Residue replacements in a minibinder against aspartate 1-decarboxylase

A phenylalanine on one strand of bacterial aspartate 1-decarboxylase offered its ring to two helices of a 75-residue minibinder. Around it, the site spanned neighboring strands, loops and a helix near the target's C-terminus.

Target sequence: MLRNFLRSKIHGAVVTEANTAYVGSLAIDEDLMDLAGIQENEVVHIANVSNGERLTTYAIRAPRGSRVICANGAAAHRVSVGDKIIIFVFGWYDEREAAQHHPALVFVDRENKATHRPLREDHAQTAEEIATAEELIFLS

Starting binder: DRARIKRASEIYERIMAMDSGENPERRIELLESLAIIMSNFVESLIDQGKYNPEAVALYDRVHDALVYYQKKAAQ

Folding the sequences together gives this model.
């Protein structure tokens, strides 16, 4: 049985262009699409943090390294240039795939550049660090 | 929701007050966790048809702090 799971998110993308004259889509810098595993013409979901709007459209490629996030057509009515958005994709997984699945989380800066930190084992260094980590667990 | 925003804000302030000179990667990890929590919270509010400016502002502060320290650590 296939189940629908979150596949990836791009957090904090800033809308750089909005164009009502084109076919509805979201153009995304190809570097970001590669990091999030988004293919051209895949369905993407958008949560607009700046205005509370939610929408669904298709991803299309913007030039690599351009840092473009451009809403086209109907999508352009739900965003303004400068708005901060979250871009989601979902995938269909069987139980074996889902058991091993970890969504890809891509964080970007205000210029739509991806940021990255290495994975490492973590040791709290102070009592404050330990208490903060415990509080995050309960908050979640 | 107001209580959850207040608690998240207190946690954010404690993370920002941490001594970064000895373990800067730990602050980044805590900010990442909080950023994910705030993202999920804001998304949930949007899905309920709610818009909470305080939650959005905290999400923005946490996100910007995370990105700042990730970039600083890469230098």
């Amino acid at each position: 049985m296939l189940r629908n799971f979150l596949r990836s998110k791009i957090h904090g993308a800033v809308v750089t262009e909005a164009n009502t004259a084109y076919v509805g889509s979201l153009a995304i810098d190809e570097d970001l699409m590669d990091l999030a595993g988004i293919q051209e013409n895949e369905v993407v979901h958008i949560a607009n943090v700046s205005n509370g709007e939610r929408l669904t459209t298709y991803a299309i490629r913007a030039p690599r390294g351009s840092r473009v996030i451009c809403a086209n057509g109907a999508a352009a009515h739900r965003v303004s240039v400068g708005d901060k958005i979250i871009i989601f994709v979902f995938g269909w997984y069987d139980e074996r795939e889902a058991a091993q699945h970890h969504p890809a989380l891509v964080f970007v800066d205000r210029e739509n550049k991806a940021t990255h930190r290495p994975l490492r084992e973590d040791h709290a260094q102070t009592a404050e660090e330990i208490a903060t980590a415990e509080e995050l667990i309960f908050l979640s | 929701d107001r209580a959850r925003i207040k608690r998240a804000s207190e946690i954010y302030e404690r993370i920002m007050a941490m001594d970064s000179g000895e373990n800067p990667e730990r602050r980044i990890e805590l900010l990442e966790s909080l950023a994910i929590i705030m993202s999920n919270f804001v998304e949930s509010l949007i899905d309920q048809g709610k818009y909470n400016p305080e939650a959005v502002a905290l999400y923005d502060r946490v996100h910007d702090a995370l990105v700042y320290y990730q970039k600083k650590a890469a230098q």

Nothing was measured in the lab: the structures were predicted, and every outcome was judged by computation. Each trial altered the current lead, initially the starting binder, and was compared with it.

Trial 1. R14->V replaced a helix 1 salt bridge to target E135, and I46->V shortened a helix 2 residue lying against target G52 and R54. The variant ranked far lower. V46 kept those neighbors and added target A47, but V14 found no stable partner. The pose shifted and helix 1 lost other contacts, suggesting that the arginine had helped hold it down.

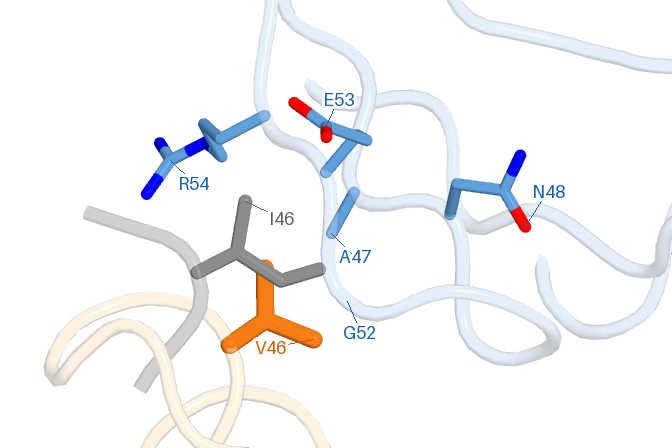
I46->V beside target A47, G52 and R54, with the old side chain gray, the new one orange and target residues blue. These views use one predicted model apiece and draw its polar contacts as dashes; the text goes by what most predictions agree on, which may be fewer bonds.

Trial 2. V42->Y enlarged a helix 2 residue touching target V49, while Q70->F replaced a helix 3 hydrogen bond to target T115. Predicted affinity decreased sharply. Y42 hydrogen-bonded to the target's backbone, and F70 lay against target F107 and T115 through R117. These added contacts did not explain the drop.

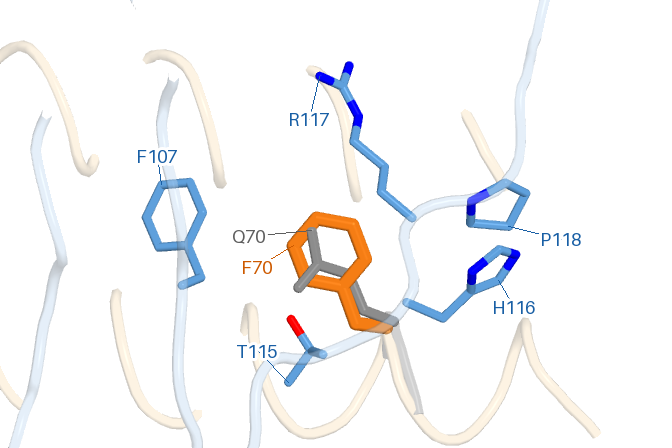
Q70->F with target F107, T115, H116 and R117.

Trial 3. L34->Q made a helix 2 contact with target L136 polar, and Y51->N shrank a loop residue resting on target S50 and N51. The design scored below the current lead. Neither new side chain held a contact and the pose moved, probably because leucine and tyrosine had supplied useful packing surface.

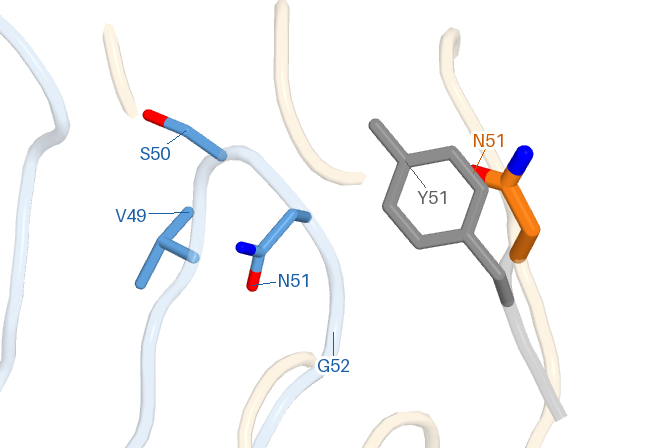
Y51->N near target V49, S50 and N51.

Trial 4. I36->N put an amide where helix 2 met target L105, and V56->A trimmed a helix 3 contact with target V49. This pair ranked higher and became the current lead. N36 still touched target L105 and gained a hydrogen bond to target H11, while A56 only grazed target V49. An amide may have suited this partly polar patch, although either replacement could have produced the gain.

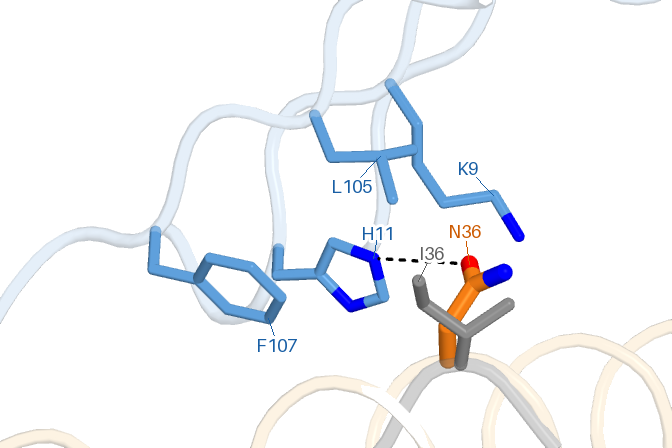
I36->N among target K9, H11, L105 and F107.

Trial 5. R26->P changed a helix 2 residue lying on target E129, and A56->Y enlarged the alanine skimming target V49. The pair was predicted to impair binding greatly. P26 touched target H123 and E129, and Y56 reached target V49 and G52, but binder Y51 lost its hydrogen bonds to the target's backbone. The new ring may have crowded that loop, or proline may have strained the helix.

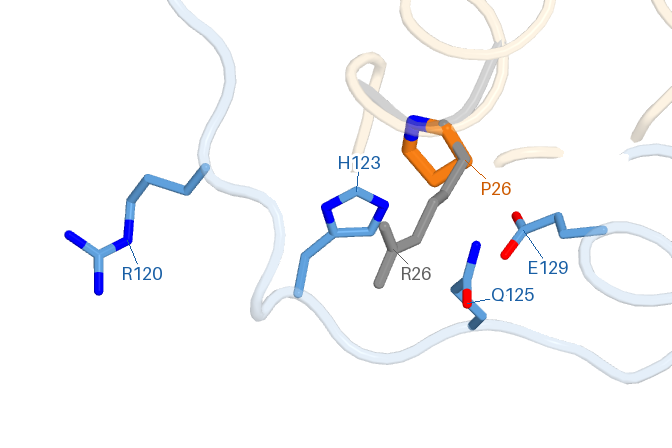
R26->P near target H123, Q125 and E129.

Trial 6. In helix 2, E29->D shortened a residue just brushing target R117, and E43->H replaced one that paired with target K9 and lay across target I86 and F88. The variant scored far below the current lead. It could not be placed reliably on the target, so the lost salt bridge was only a plausible cause.

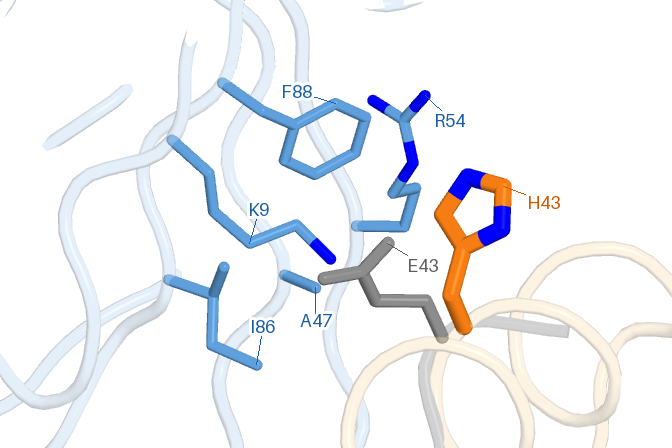
E43->H overlaid on the earlier pose, with target K9, I86 and F88.

Trial 7. L30->F enlarged a helix 2 residue against target T132, A133 and L136. H63->A removed a helix 3 ring that hydrogen-bonded to target K84 and the backbone of target H11 and V108. Predicted affinity decreased. F30 kept the leucine's contacts and added target E129, whereas A63 held none, making the missing histidine the likelier cause.

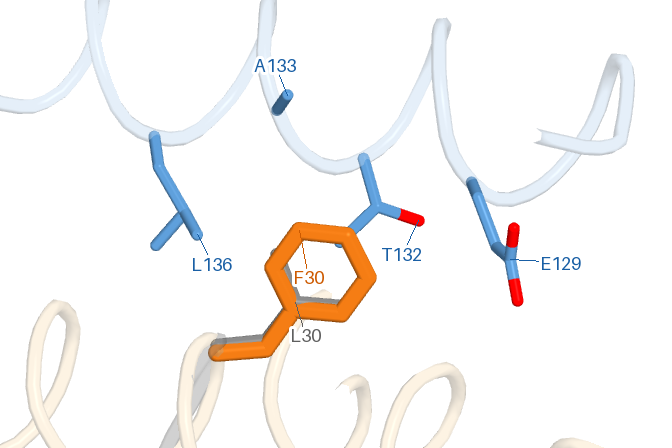
L30->F against target E129, T132, A133 and L136.

Trial 8. R14->F replaced the arginine touching target E128 and E135, and H63->N substituted an amide for the histidine beside target H11. The design ranked lower. F14 had no lasting contact, N63 made only glancing ones, and the pose shifted. Helix 1 also lost contacts with the target's C-terminus, consistent with R14 acting as a tether.

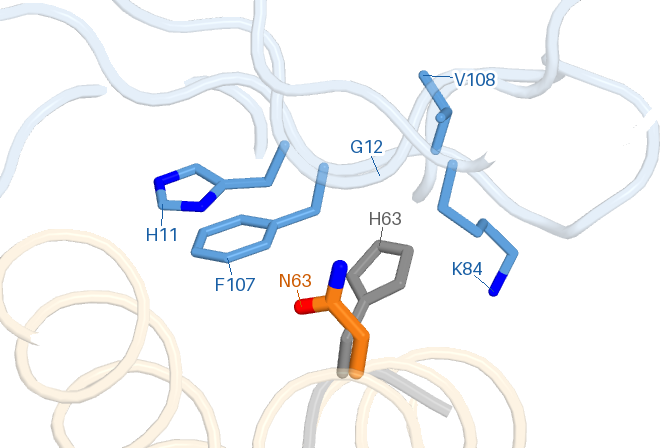
H63->N near target H11, G12, F107 and V108.

Trial 9. In helix 3, D60->E lengthened an acid paired with target K84 and R110, and Q70->R replaced the glutamine bonded to target T115. These replacements were predicted to improve binding and joined the current lead. E60 kept the bridge to target K84, lost that to R110 and reached target V49. R70 hydrogen-bonded to target T115, including its backbone, and lay along target F107, H116 and R117. Longer reach with polar bonding may have outweighed the like charge of target R117, though the two effects were not separated.

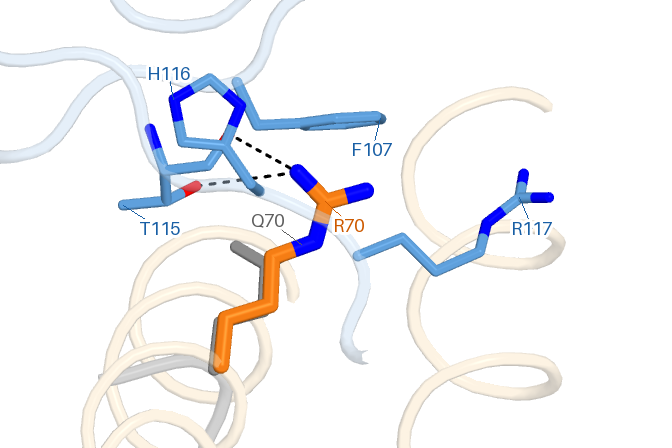
Q70->R with target F107, T115, H116 and R117.

Trial 10. E22->K reversed the charge of a loop residue with no regular partner, and R70->M replaced the arginine bonded to target T115. The result scored below the current lead. K22 merely brushed target H123. M70 touched target T115 and R117 without hydrogen bonds, suggesting that length alone was insufficient.

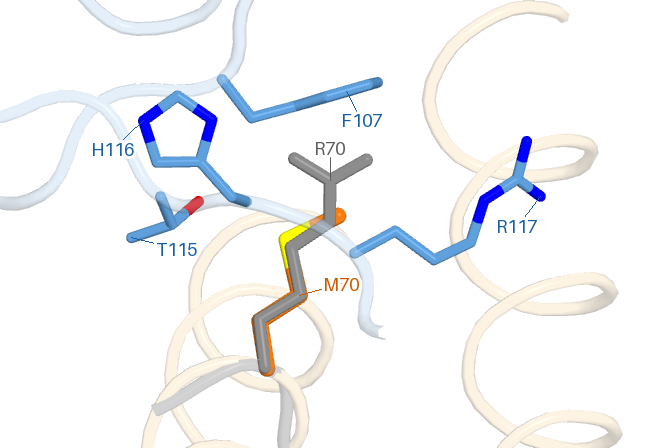
R70->M beside target F107, T115 and R117.

Trial 11. K6->R changed a helix 1 residue lacking stable target contacts, and H63->N replaced the histidine now touching target H11, F107 and the V108 backbone. Predicted affinity decreased steeply. Neither new residue engaged the target, and binder E32, N36 and Y51 lost packing. Since K6->R was conservative, the histidine's loss probably mattered more.

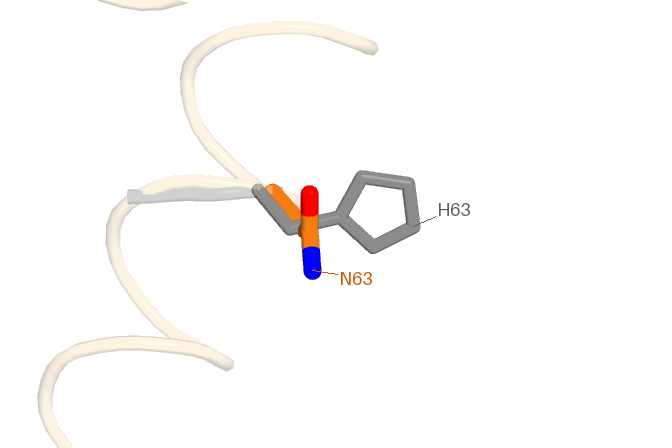
H63->N, with the old binder overlaid on the new pose and no target residue near enough to draw.

Trial 12. H63->N, at the residue bridging target H11 and F107, was combined with A73->L, where helix 3 touched target P118. The variant ranked far lower. N63 scarcely reached its neighbors, and L73 made no consistent contact. Asparagine again seemed too short to stand in for the ring.

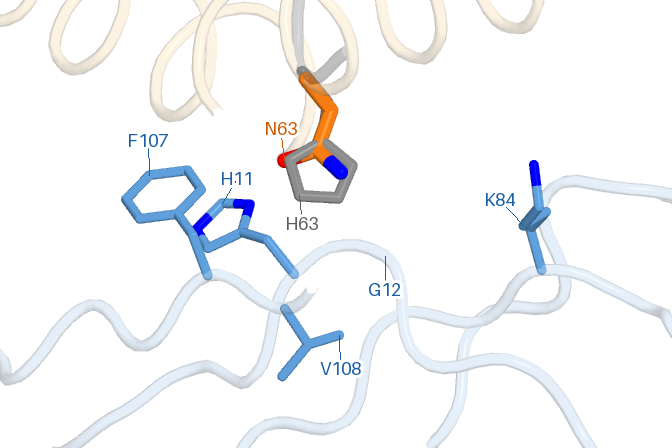
H63->N near target H11, G12, K84 and F107.

Trial 13. A35->H enlarged a helix 2 alanine against target F107, and A56->W enlarged the one grazing target V49. The pair was predicted to impair binding severely. No trustworthy pose emerged, perhaps because one or both positions lacked room for a ring.

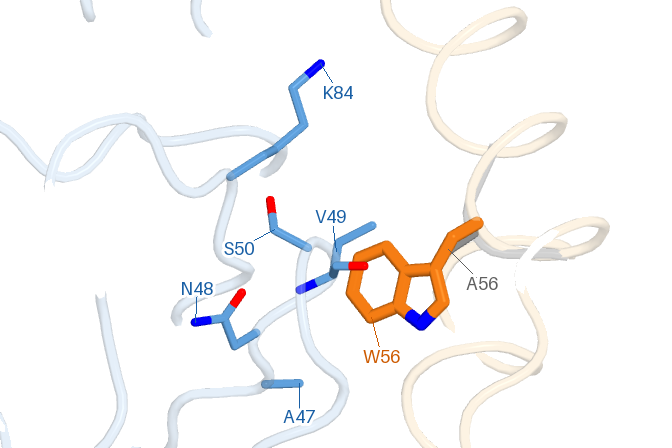
A56->W overlaid on the earlier pose, near target N48, V49 and S50.

Trial 14. R2->E reversed a helix 1 charge with no stable partner, and L30->F replaced the leucine on target T132, A133 and L136. The design ranked about level with the current lead, which was retained. F30 again added target E129, while E2 remained unengaged. The apparent tolerance of phenylalanine pointed further toward H63->A as the cost in trial 7.

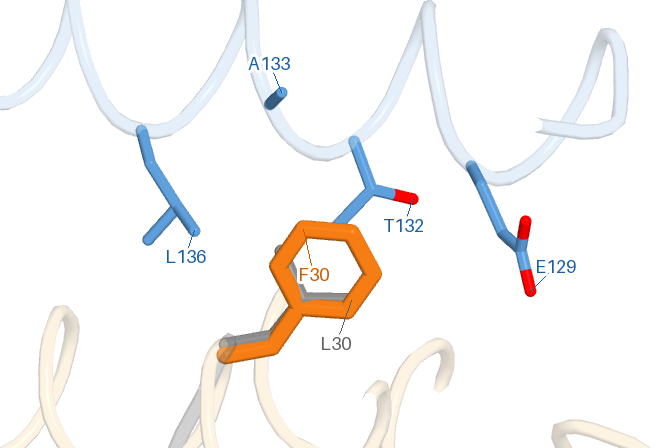
L30->F beside target E129, T132, A133 and L136.

Trial 15. N36->Y and I37->F put rings on helix 2, where the asparagine touched target L105 and the isoleucine touched target L136, L139 and S140. The variant scored below the current lead. Y36 extended to target L6 and K9, but F37 lost target L136. The extra bulk may have disturbed the helix's fit.

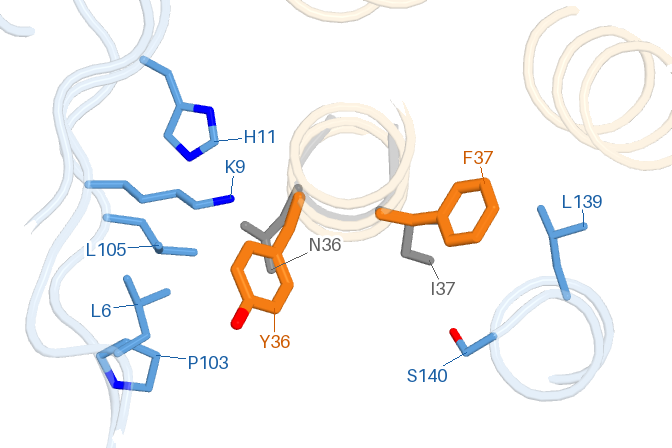
N36->Y and I37->F with target L6, K9, L105, L139 and S140.

Trial 16. E43->M neutralized the partner of target K9, and R70->Q restored glutamine where arginine lay along target F107 and T115 through R117. Predicted affinity decreased. M43 packed against target K9, I86 and F88 without a salt bridge. Q70 still bonded to target T115 but missed F107 and R117. Either loss could have contributed.

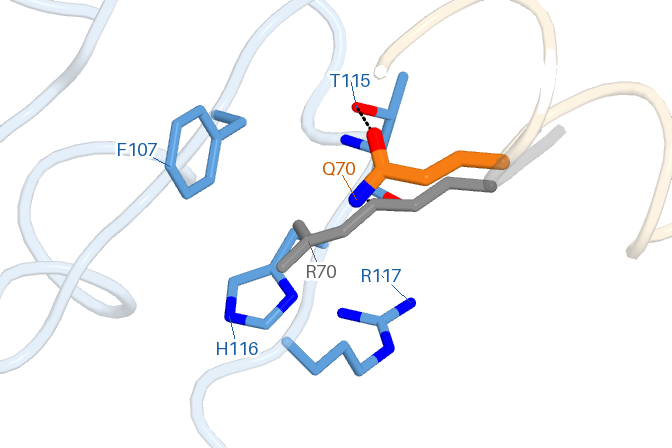
R70->Q with target F107, T115, H116 and R117.

Trial 17. E43->R and D47->Y replaced the helix 2 acids paired with target K9 and R54, respectively. The design ranked far lower. Its pose was too uncertain to interpret, but removing both acids and adding a positive charge would be expected to suit this basic patch poorly.

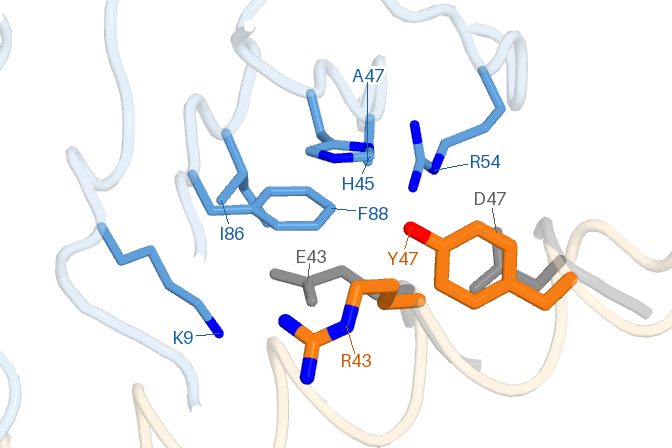
E43->R and D47->Y overlaid on the earlier pose, with target K9, R54, I86 and F88.

Trial 18. L30->Q made the contact with target T132, A133 and L136 polar, and A35->I enlarged the alanine on target F107. The pair scored far below the current lead. I35 retained its contact, but Q30 held none and helix 1 lost several. Position 30 seemed to need a nonpolar side chain, although crowding by I35 remained possible.

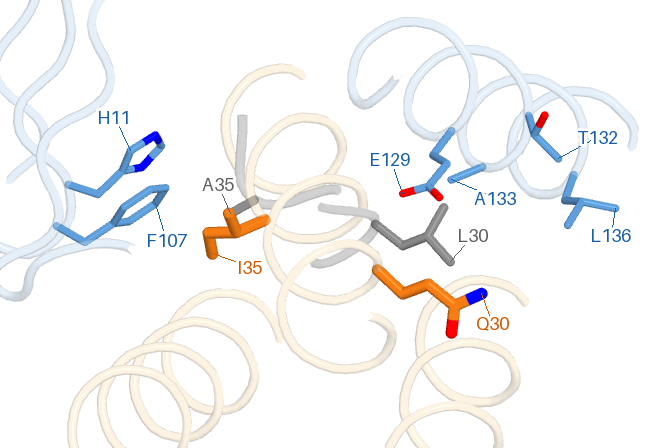
L30->Q and A35->I with target F107, T132, A133 and L136.

The best design came from trial 9 and carried I36->N, V56->A, D60->E and Q70->R. It ranked far higher than the start, with a confidently predicted interface.

Final binder: DRARIKRASEIYERIMAMDSGENPERRIELLESLANIMSNFVESLIDQGKYNPEAAALYERVHDALVYYRKKAAQ

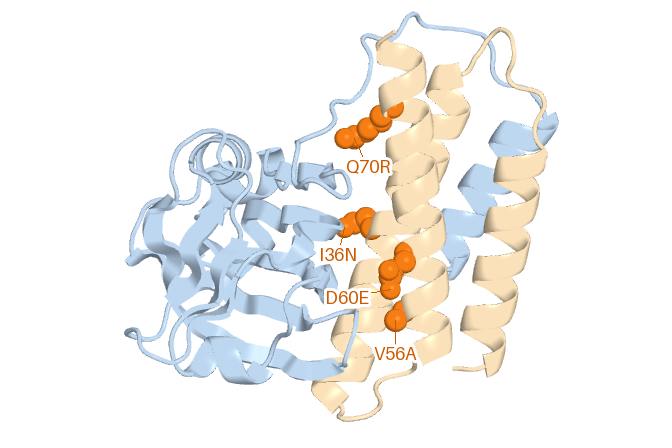
The final complex, with the target pale blue, the binder pale orange and the changed side chains as orange spheres.

Because replacements came in pairs, the preferences at individual positions were inferred. Against the target's helix, the predictions favored nonpolar binder residues at 30, 34 and 37, with R14 pairing with target E135. Across the strands and loops, they favored binder acids at 43, 47 and 60 facing target K9, R54 and K84, and binder Y51 on the target's V49 to G52 stretch. Around target F107, they favored binder H63 bridging to target H11, a modest amide at 36, and a long hydrogen-bond donor at 70 reaching target T115. They disfavored bulk at binder positions 35 and 56, shrinking H63, and giving up salt bridges for extra packing.